Biochemist: What surface does this minibinder cover on its target, a resolvase HTH domain-containing protein from Lachnospiraceae?

The target is: MEYNPKSVQLYNNIREYAAAGYSKREIAKILHCGRNTVTKYLNGDYESLCKRDYRSGMDQFYDDIIKELNAGVSRKDVYCHLLKKGYMGKH

The starting binder is: MTFAEAQRHFPPRDARNLAIFLYALTRNDVLAIRRAGPGSPAEPGGDTLEDLEAILADLAAFARAVYREEGDEEGLRRFERMAQ

Here is the predicted structure of the unmutated complex.
Amino acid sequence: MEYNPKSVQLYNNIREYAAAGYSKREIAKILHCGRNTVTKYLNGDYESLCKRDYRSGMDQFYDDIIKELNAGVSRKDVYCHLLKKGYMGKH
Amino acid sequence: MTFAEAQRHFPPRDARNLAIFLYALTRNDVLAIRRAGPGSPAEPGGDTLEDLEAILADLAAFARAVYREEGDEEGLRRFERMAQ
Repeated sequence: MEYNPKSVQLYNNIREYAAAGYSKREIAKILHCGRNTVTKYLNGDYESLCKRDYRSGMDQFYDDIIKELNAGVSRKDVYCHLLKKGYMGKH
Repeated sequence: MTFAEAQRHFPPRDARNLAIFLYALTRNDVLAIRRAGPGSPAEPGGDTLEDLEAILADLAAFARAVYREEGDEEGLRRFERMAQ
């Protein structure tokens, strides 16, 4: 059984802040996520939220890889595009 | 540029998971090329076996480094088993 480490961390952090009395809005601001995400993690079960299907902020990379592969883009080009996007990402 | 350099600003575990995903896909292509043997159709999109193996090496080096840094010996063994 595989869990997404980012989702596990988010699950734990959201519940810890909620237990400390922070509002959903405050938690969303602190963790840089949407208020709907906070509600989802407070109401959902651990298995449904943290299975490998839950991706971190990396979802765009996975989606782009899949789209390019389906369009027939070569493995080398997919890899190079991924590196360029990561390197040029806004942080 | 390496995968580590491109992903240096992302959480290491998230970047490792992405590396493993692409590793598995690329490895499947390498295995298919090796099974086809001499005289087979060209690699998809013109990729050479050499290029694909270099990609595998870069991704594996990153994944191994993250497992080792975190002391996740069980995760590393699982990865090595898949990579065979």

Structural biologist: A mostly helical, largely hydrophobic face including M58, F61, Y62, Y79, L82 and L83, beside positively charged R75 and K76. All structures and outcomes here are computed, not measured. Each trial changes the best binder so far, the incumbent.

Biochemist: Trial 1 makes M1Y and F10S. M1 contacts target L83 and Y87; F10 contacts target M58, F61, G86 and H91. Does the hold weaken?

Structural biologist: Yes, the predicted hold is reduced, with no reliable placement. Serine may leave that hydrophobic patch uncovered, though M1Y could contribute.

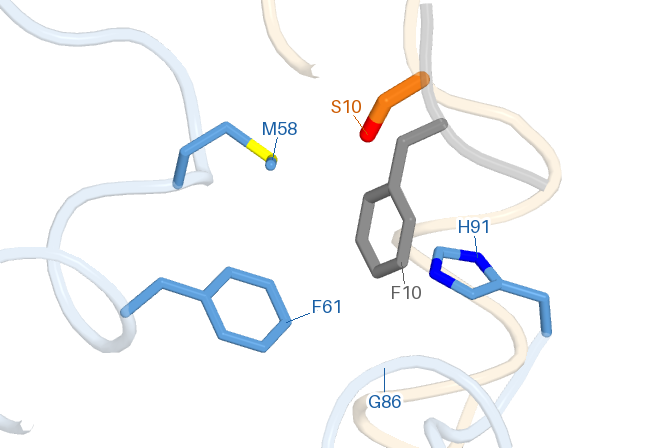
F10S overlaid on the earlier pose, old side chain gray and new orange, with target M58, F61, G86 and H91 blue. Dashes in these pictures mark polar contacts in a single prediction; the discussion ignores those that don't recur across predictions.

Biochemist: Trial 2 pairs P11A with L18N. P11 has no stable contact; L18 nestles among target M58, F61, Y62 and L82. Is this an upgrade?

Structural biologist: No, a predicted downgrade, and the pose is uncertain. Polar asparagine probably suits those greasy neighbours poorly.

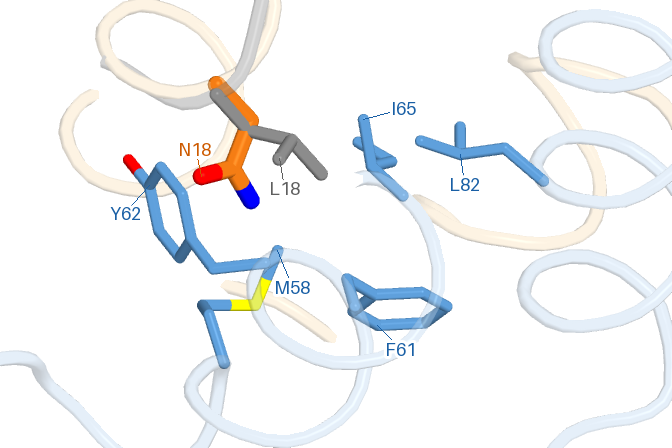
L18N overlaid near target M58, F61, Y62 and L82.

Biochemist: Trial 3 makes F3Y and H9T. F3 rests on target L82 and L83; H9 grazes target H91. Would it bind better or worse?

Structural biologist: Worse, by prediction. No dependable pose shows whether the added hydroxyl or the lost histidine matters.

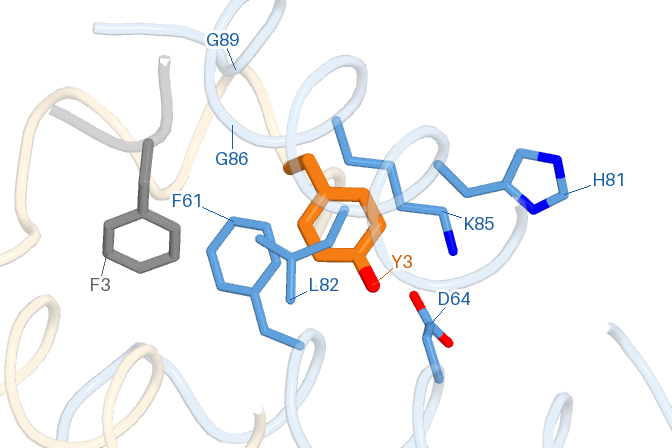
F3Y overlaid near target F61, L82 and G86.

Biochemist: Trial 4 makes D14L and L25V. D14 touches target M58, and L25's backbone hydrogen-bonds to target R75. Is that neutral?

Structural biologist: No, it is predicted to be very detrimental, with placement unresolved. Valine may destabilize the binder's second helix, or the aspartate may matter.

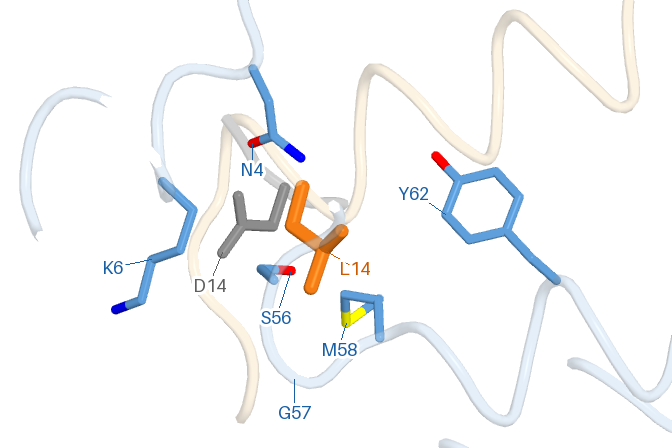
D14L overlaid near target G57, M58 and Y62.

Biochemist: Trial 5 combines D29Y and I55D. D29 forms a salt bridge with target R75; I55 lies against target K76 and Y79. Does the grip loosen?

Structural biologist: Yes, the modelled grip loosens greatly. New contacts are uncertain, but burying a charge in isoleucine's place is probably costly.

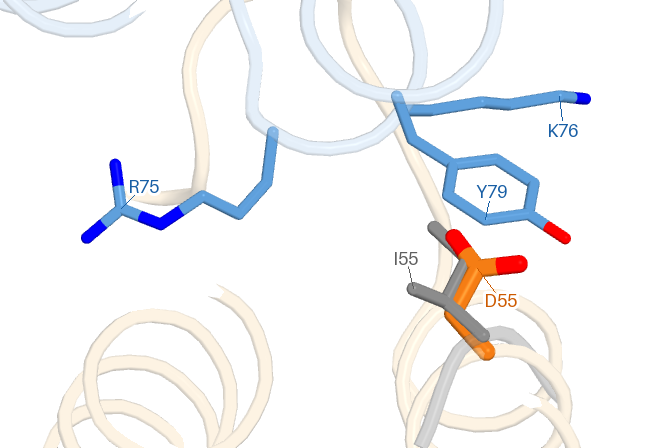
I55D overlaid near target R75, K76 and Y79.

Biochemist: Trial 6 makes L18W, at the leucine facing target F61 and Y62, and D29E, at that salt bridge. An upgrade?

Structural biologist: No, a steep computed downgrade, without a trustworthy pose. Tryptophan may be too bulky, and glutamate keeps the charge but alters its reach.

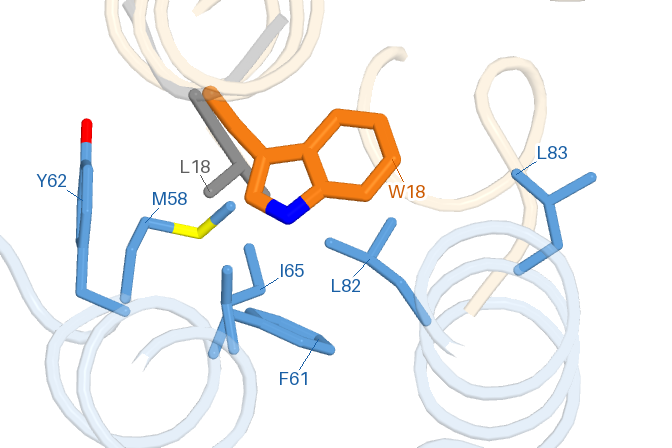
L18W overlaid near target M58, F61, Y62 and L82.

Biochemist: Trial 7 makes D14W and L59E, where the old residues touch target M58 and Y79 respectively. Better or worse binding?

Structural biologist: Much worse is expected, and the arrangement is unclear. Tryptophan might crowd its site, while glutamate might replace leucine's nonpolar contact poorly.

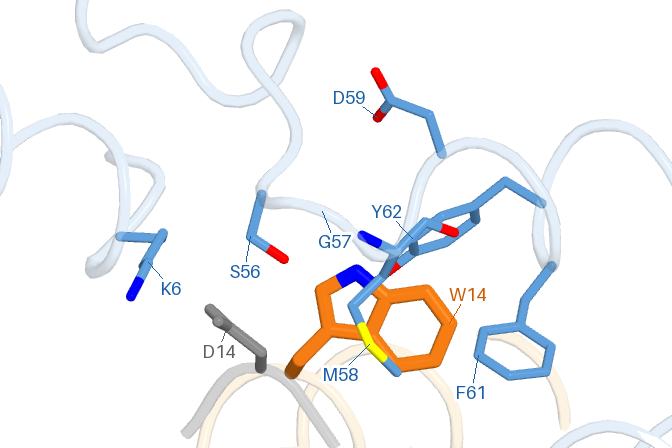
D14W overlaid near target M58, F61 and Y62.

Biochemist: Trial 8 pairs M1F with R16K. M1 meets target L83 and Y87; R16 has no lasting partner. Is this neutral?

Structural biologist: No, it is modelled as detrimental. Without a reliable pose, contacts cannot explain why.

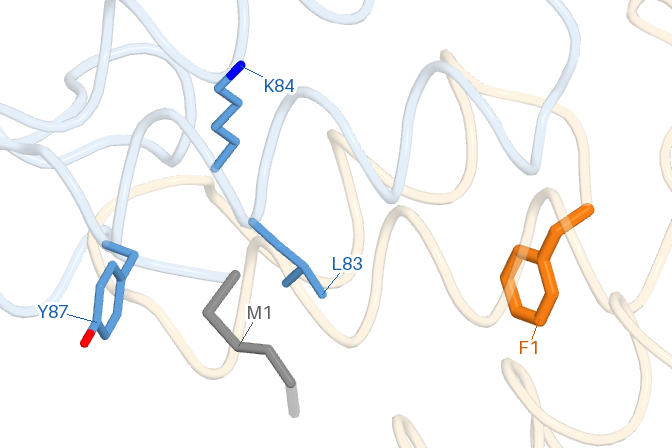
M1F overlaid near target L83, K84 and Y87.

Biochemist: Trial 9 makes M1V, at that same methionine, and I55Q, at the isoleucine against target K76 and Y79. Is the hold reduced?

Structural biologist: Yes, the predicted hold drops. Placement is doubtful, but both changes plausibly remove useful nonpolar surface.

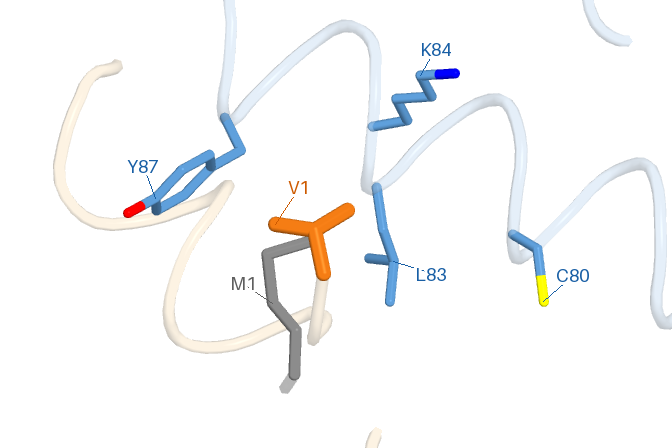
M1V overlaid near target L83, K84 and Y87.

Biochemist: Trial 10 combines D14L and D51E. D14 touches target M58; D51 makes a salt bridge with target K76. Is it an upgrade?

Structural biologist: No, a large predicted downgrade, with no settled pose. Losing D14 may hurt, or glutamate may be too long for that bridge.

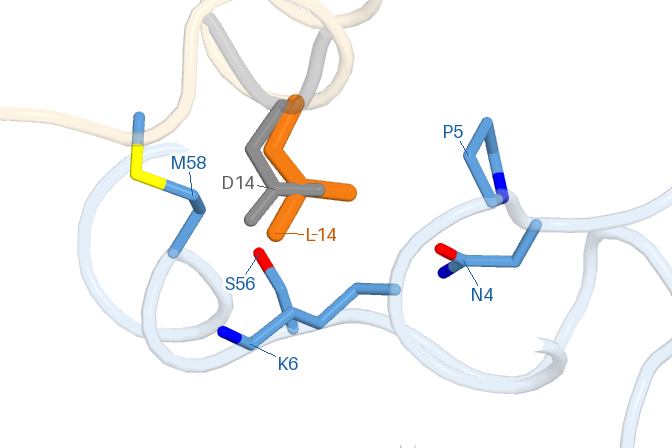
D14L overlaid near target K6, S56 and M58.

Biochemist: Trial 11 makes L25R and D29Q. Both old residues engage target R75, by backbone hydrogen bond and salt bridge respectively. Better or worse?

Structural biologist: Better, by prediction, so both changes enter the incumbent. R25 keeps the backbone bond and reaches target L69. Q29 touches R75 without the bridge, and binder F3 loses target L83. Arginine's long stem may extend the interface, but neither change is isolated.

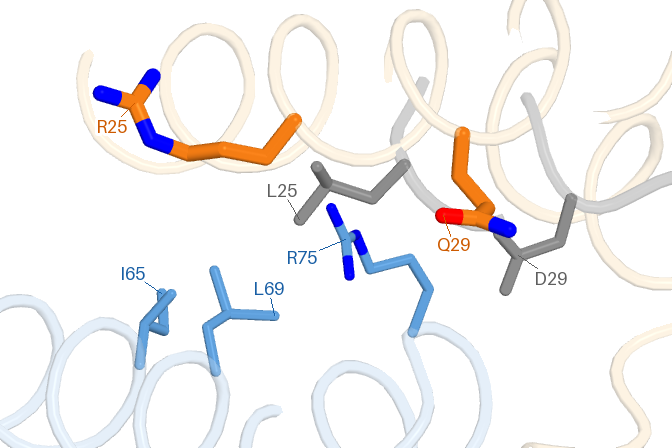
L25R and D29Q with target I65, L69 and R75.

Biochemist: Trial 12 makes L18W and T26D. L18 sits among target M58, F61, Y62 and L82; T26 skims target R75. Is that neutral?

Structural biologist: No, it is computed to be very harmful, and the pose is unresolved. Both L18W variants fare badly, suggesting crowding, though each has a companion change.

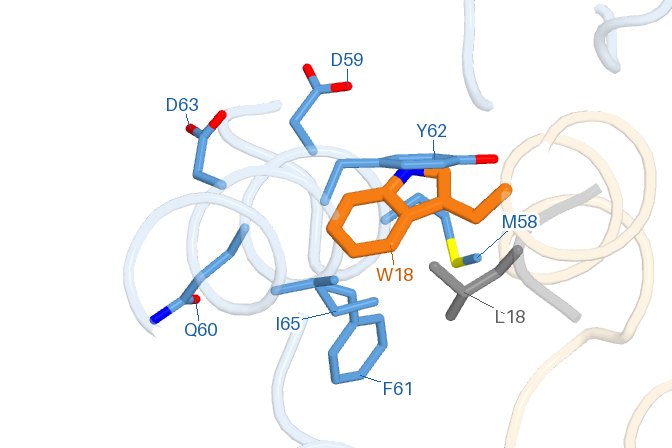
L18W overlaid near target M58, F61, Y62 and I65.

Biochemist: Trial 13 pairs Q7F with A54P. Q7 just brushes target M58, F61, L82 and G86; A54 has no stable contact. Does the hold weaken?

Structural biologist: No, the predicted hold becomes much firmer, and both changes are kept. F7 settles against target F61, L82 and G86, while P54 stays without a partner. Binder F3 shifts from target L82 to L83, binder F10 gains contact with target G86, and binder D47 loses its hydrogen bond to target S74. The ring probably fills a hydrophobic gap, though proline could contribute by reshaping the third helix.

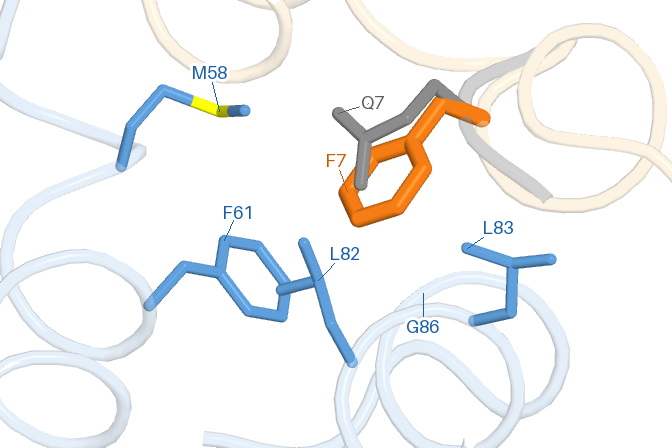
Q7F with target M58, F61, L82 and G86.

Biochemist: Trial 14 makes F21V and G45H. F21 spans target Y62, I65 and I66; G45 grazes target S74. An upgrade?

Structural biologist: No, a modelled downgrade. H45 leans on S74, but V21 reaches only Y62, so valine is probably too small.

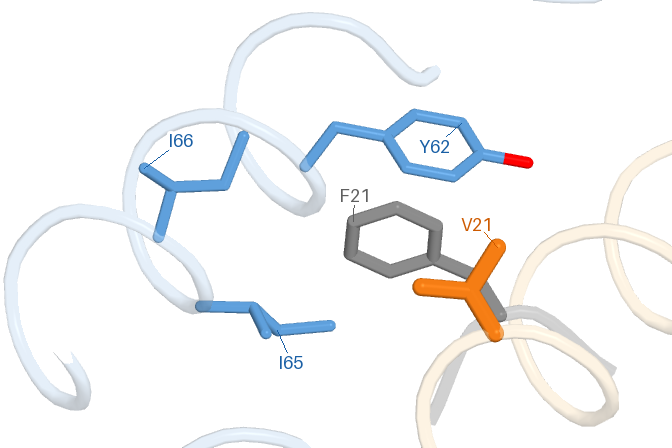
F21V with target Y62, I65 and I66.

Biochemist: Trial 15 makes N17W and D51Y. N17's backbone hydrogen-bonds to target Y62, and D51 pairs with target K76. Would it bind better or worse?

Structural biologist: Far worse in the prediction, with no credible placement. Tyrosine cannot keep the salt bridge, and either large ring might clash.

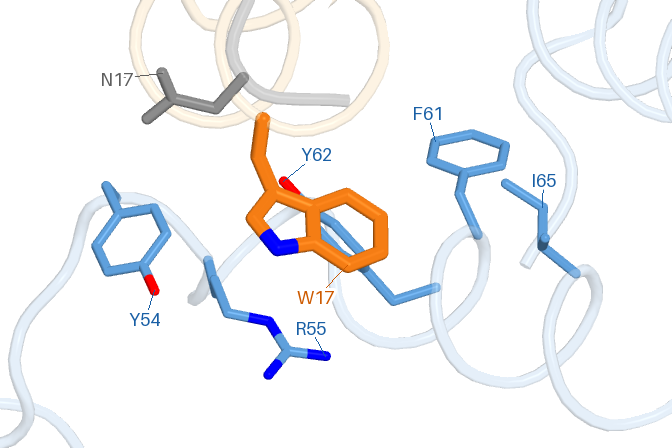
N17W overlaid near target F61, Y62 and I65.

Biochemist: Trial 16 combines F10V and T26Q. F10 covers target M58, F61 and G86; T26 lightly meets target R75. Is this neutral?

Structural biologist: No, it is predicted to be detrimental. V10 keeps only M58. Q26 hydrogen-bonds to R75's backbone, and binder H9, L22 and D47 gain contacts, but these apparently cannot offset the missing ring.

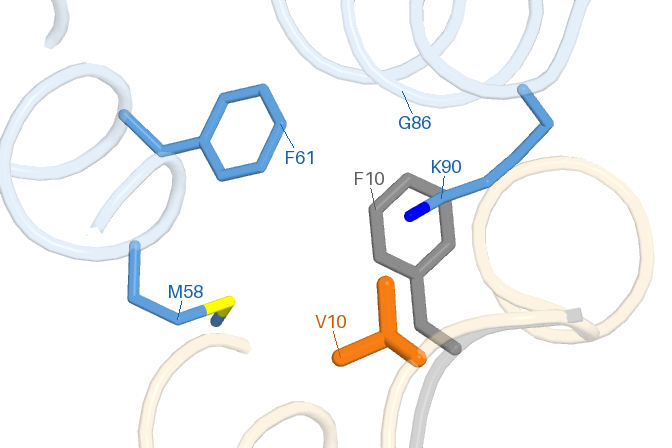
F10V with target M58, F61, G86 and K90.

Biochemist: Trial 17 makes R8P and R25Y. R8 rests on target Y87; R25 engages target L69 and R75. Does the grip loosen?

Structural biologist: Yes, the computed grip is reduced. P8 loses Y87, and Y25 keeps L69 but loses the backbone bond to R75. Binder H9 gains a contact while F3, A6 and F10 each lose packing, so proline may distort its surroundings.

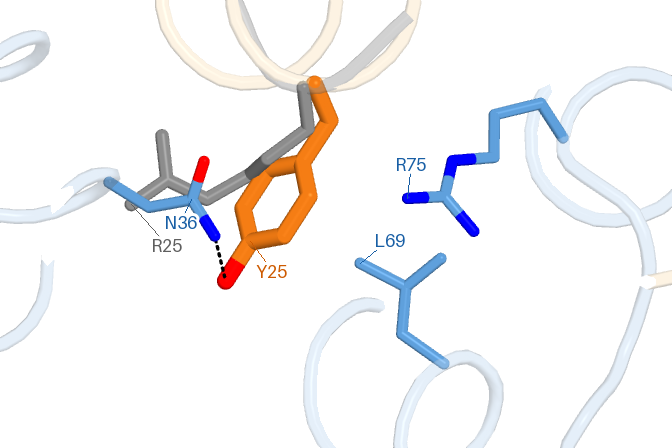
R25Y with target L69 and R75, the old binder overlaid on the new pose.

Biochemist: Trial 18 pairs L22Y with I55E. Both old residues touch target Y79, and I55 also meets target K76. Is it an upgrade?

Structural biologist: No, a severe predicted downgrade, with the pose in doubt. As with I55D, burying a charge may be costly; tyrosine could also crowd its neighbours.

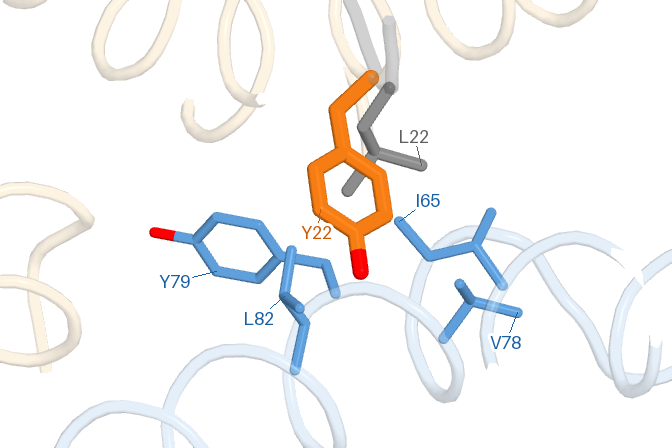
L22Y overlaid near target I65, V78, Y79 and L82.

Biochemist: Trial 19 makes D14W and D58L. D14 touches target M58, and D58 hydrogen-bonds to target Y79. Better or worse?

Structural biologist: Much worse binding is expected. New contacts are unreliable, but leucine's side chain cannot make that bond, and losing D14 is again a suspect.

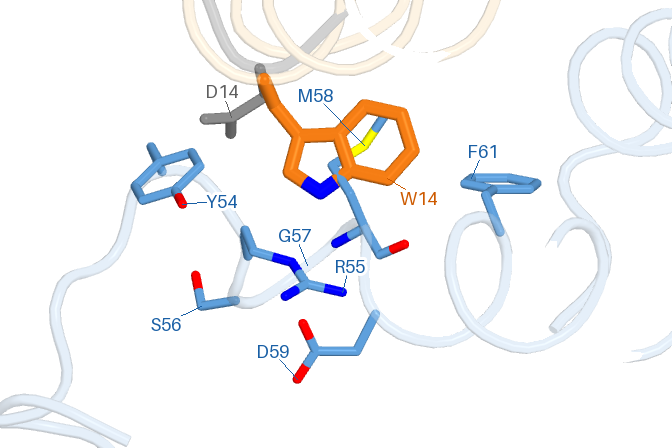
D14W overlaid near target G57, M58 and F61.

Biochemist: Which design comes out best overall?

Structural biologist: The incumbent from trial 13, carrying Q7F, L25R, D29Q and A54P. It is predicted to bind far better than the start, with a confidently modelled interface.

Its sequence is: MTFAEAFRHFPPRDARNLAIFLYARTRNQVLAIRRAGPGSPAEPGGDTLEDLEPILADLAAFARAVYREEGDEEGLRRFERMAQ

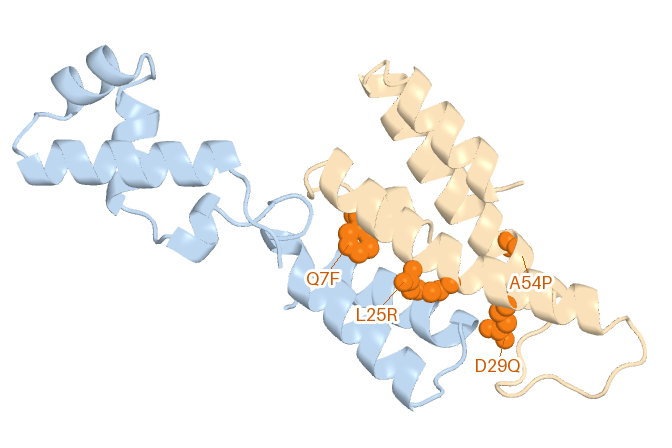
The final complex, target pale blue and binder pale orange, with side chains that differ from the start as orange spheres.

Biochemist: What does this target want from a binder?

Structural biologist: The predictions favor well-fitted hydrophobic side chains: binder F7 and F10 around target F61 and G86, binder L18 and F21 around target Y62, and binder L22, I55 and L59 against target Y79.

They also favor keeping the polar links, from binder D51 to target K76, binder D58 to target Y79, and binder D47 to the backbone of target R75 and K76. Binder R25 and Q29 together suit the edge at target L69 and R75, even without a salt bridge.

Because changes come in pairs, each position's preference is an inference. Still, the predictions argue against shrinking the binder's interface phenylalanines, putting polar or charged residues at position 55, swapping L18 for asparagine or tryptophan, and replacing D14 with a hydrophobic side chain.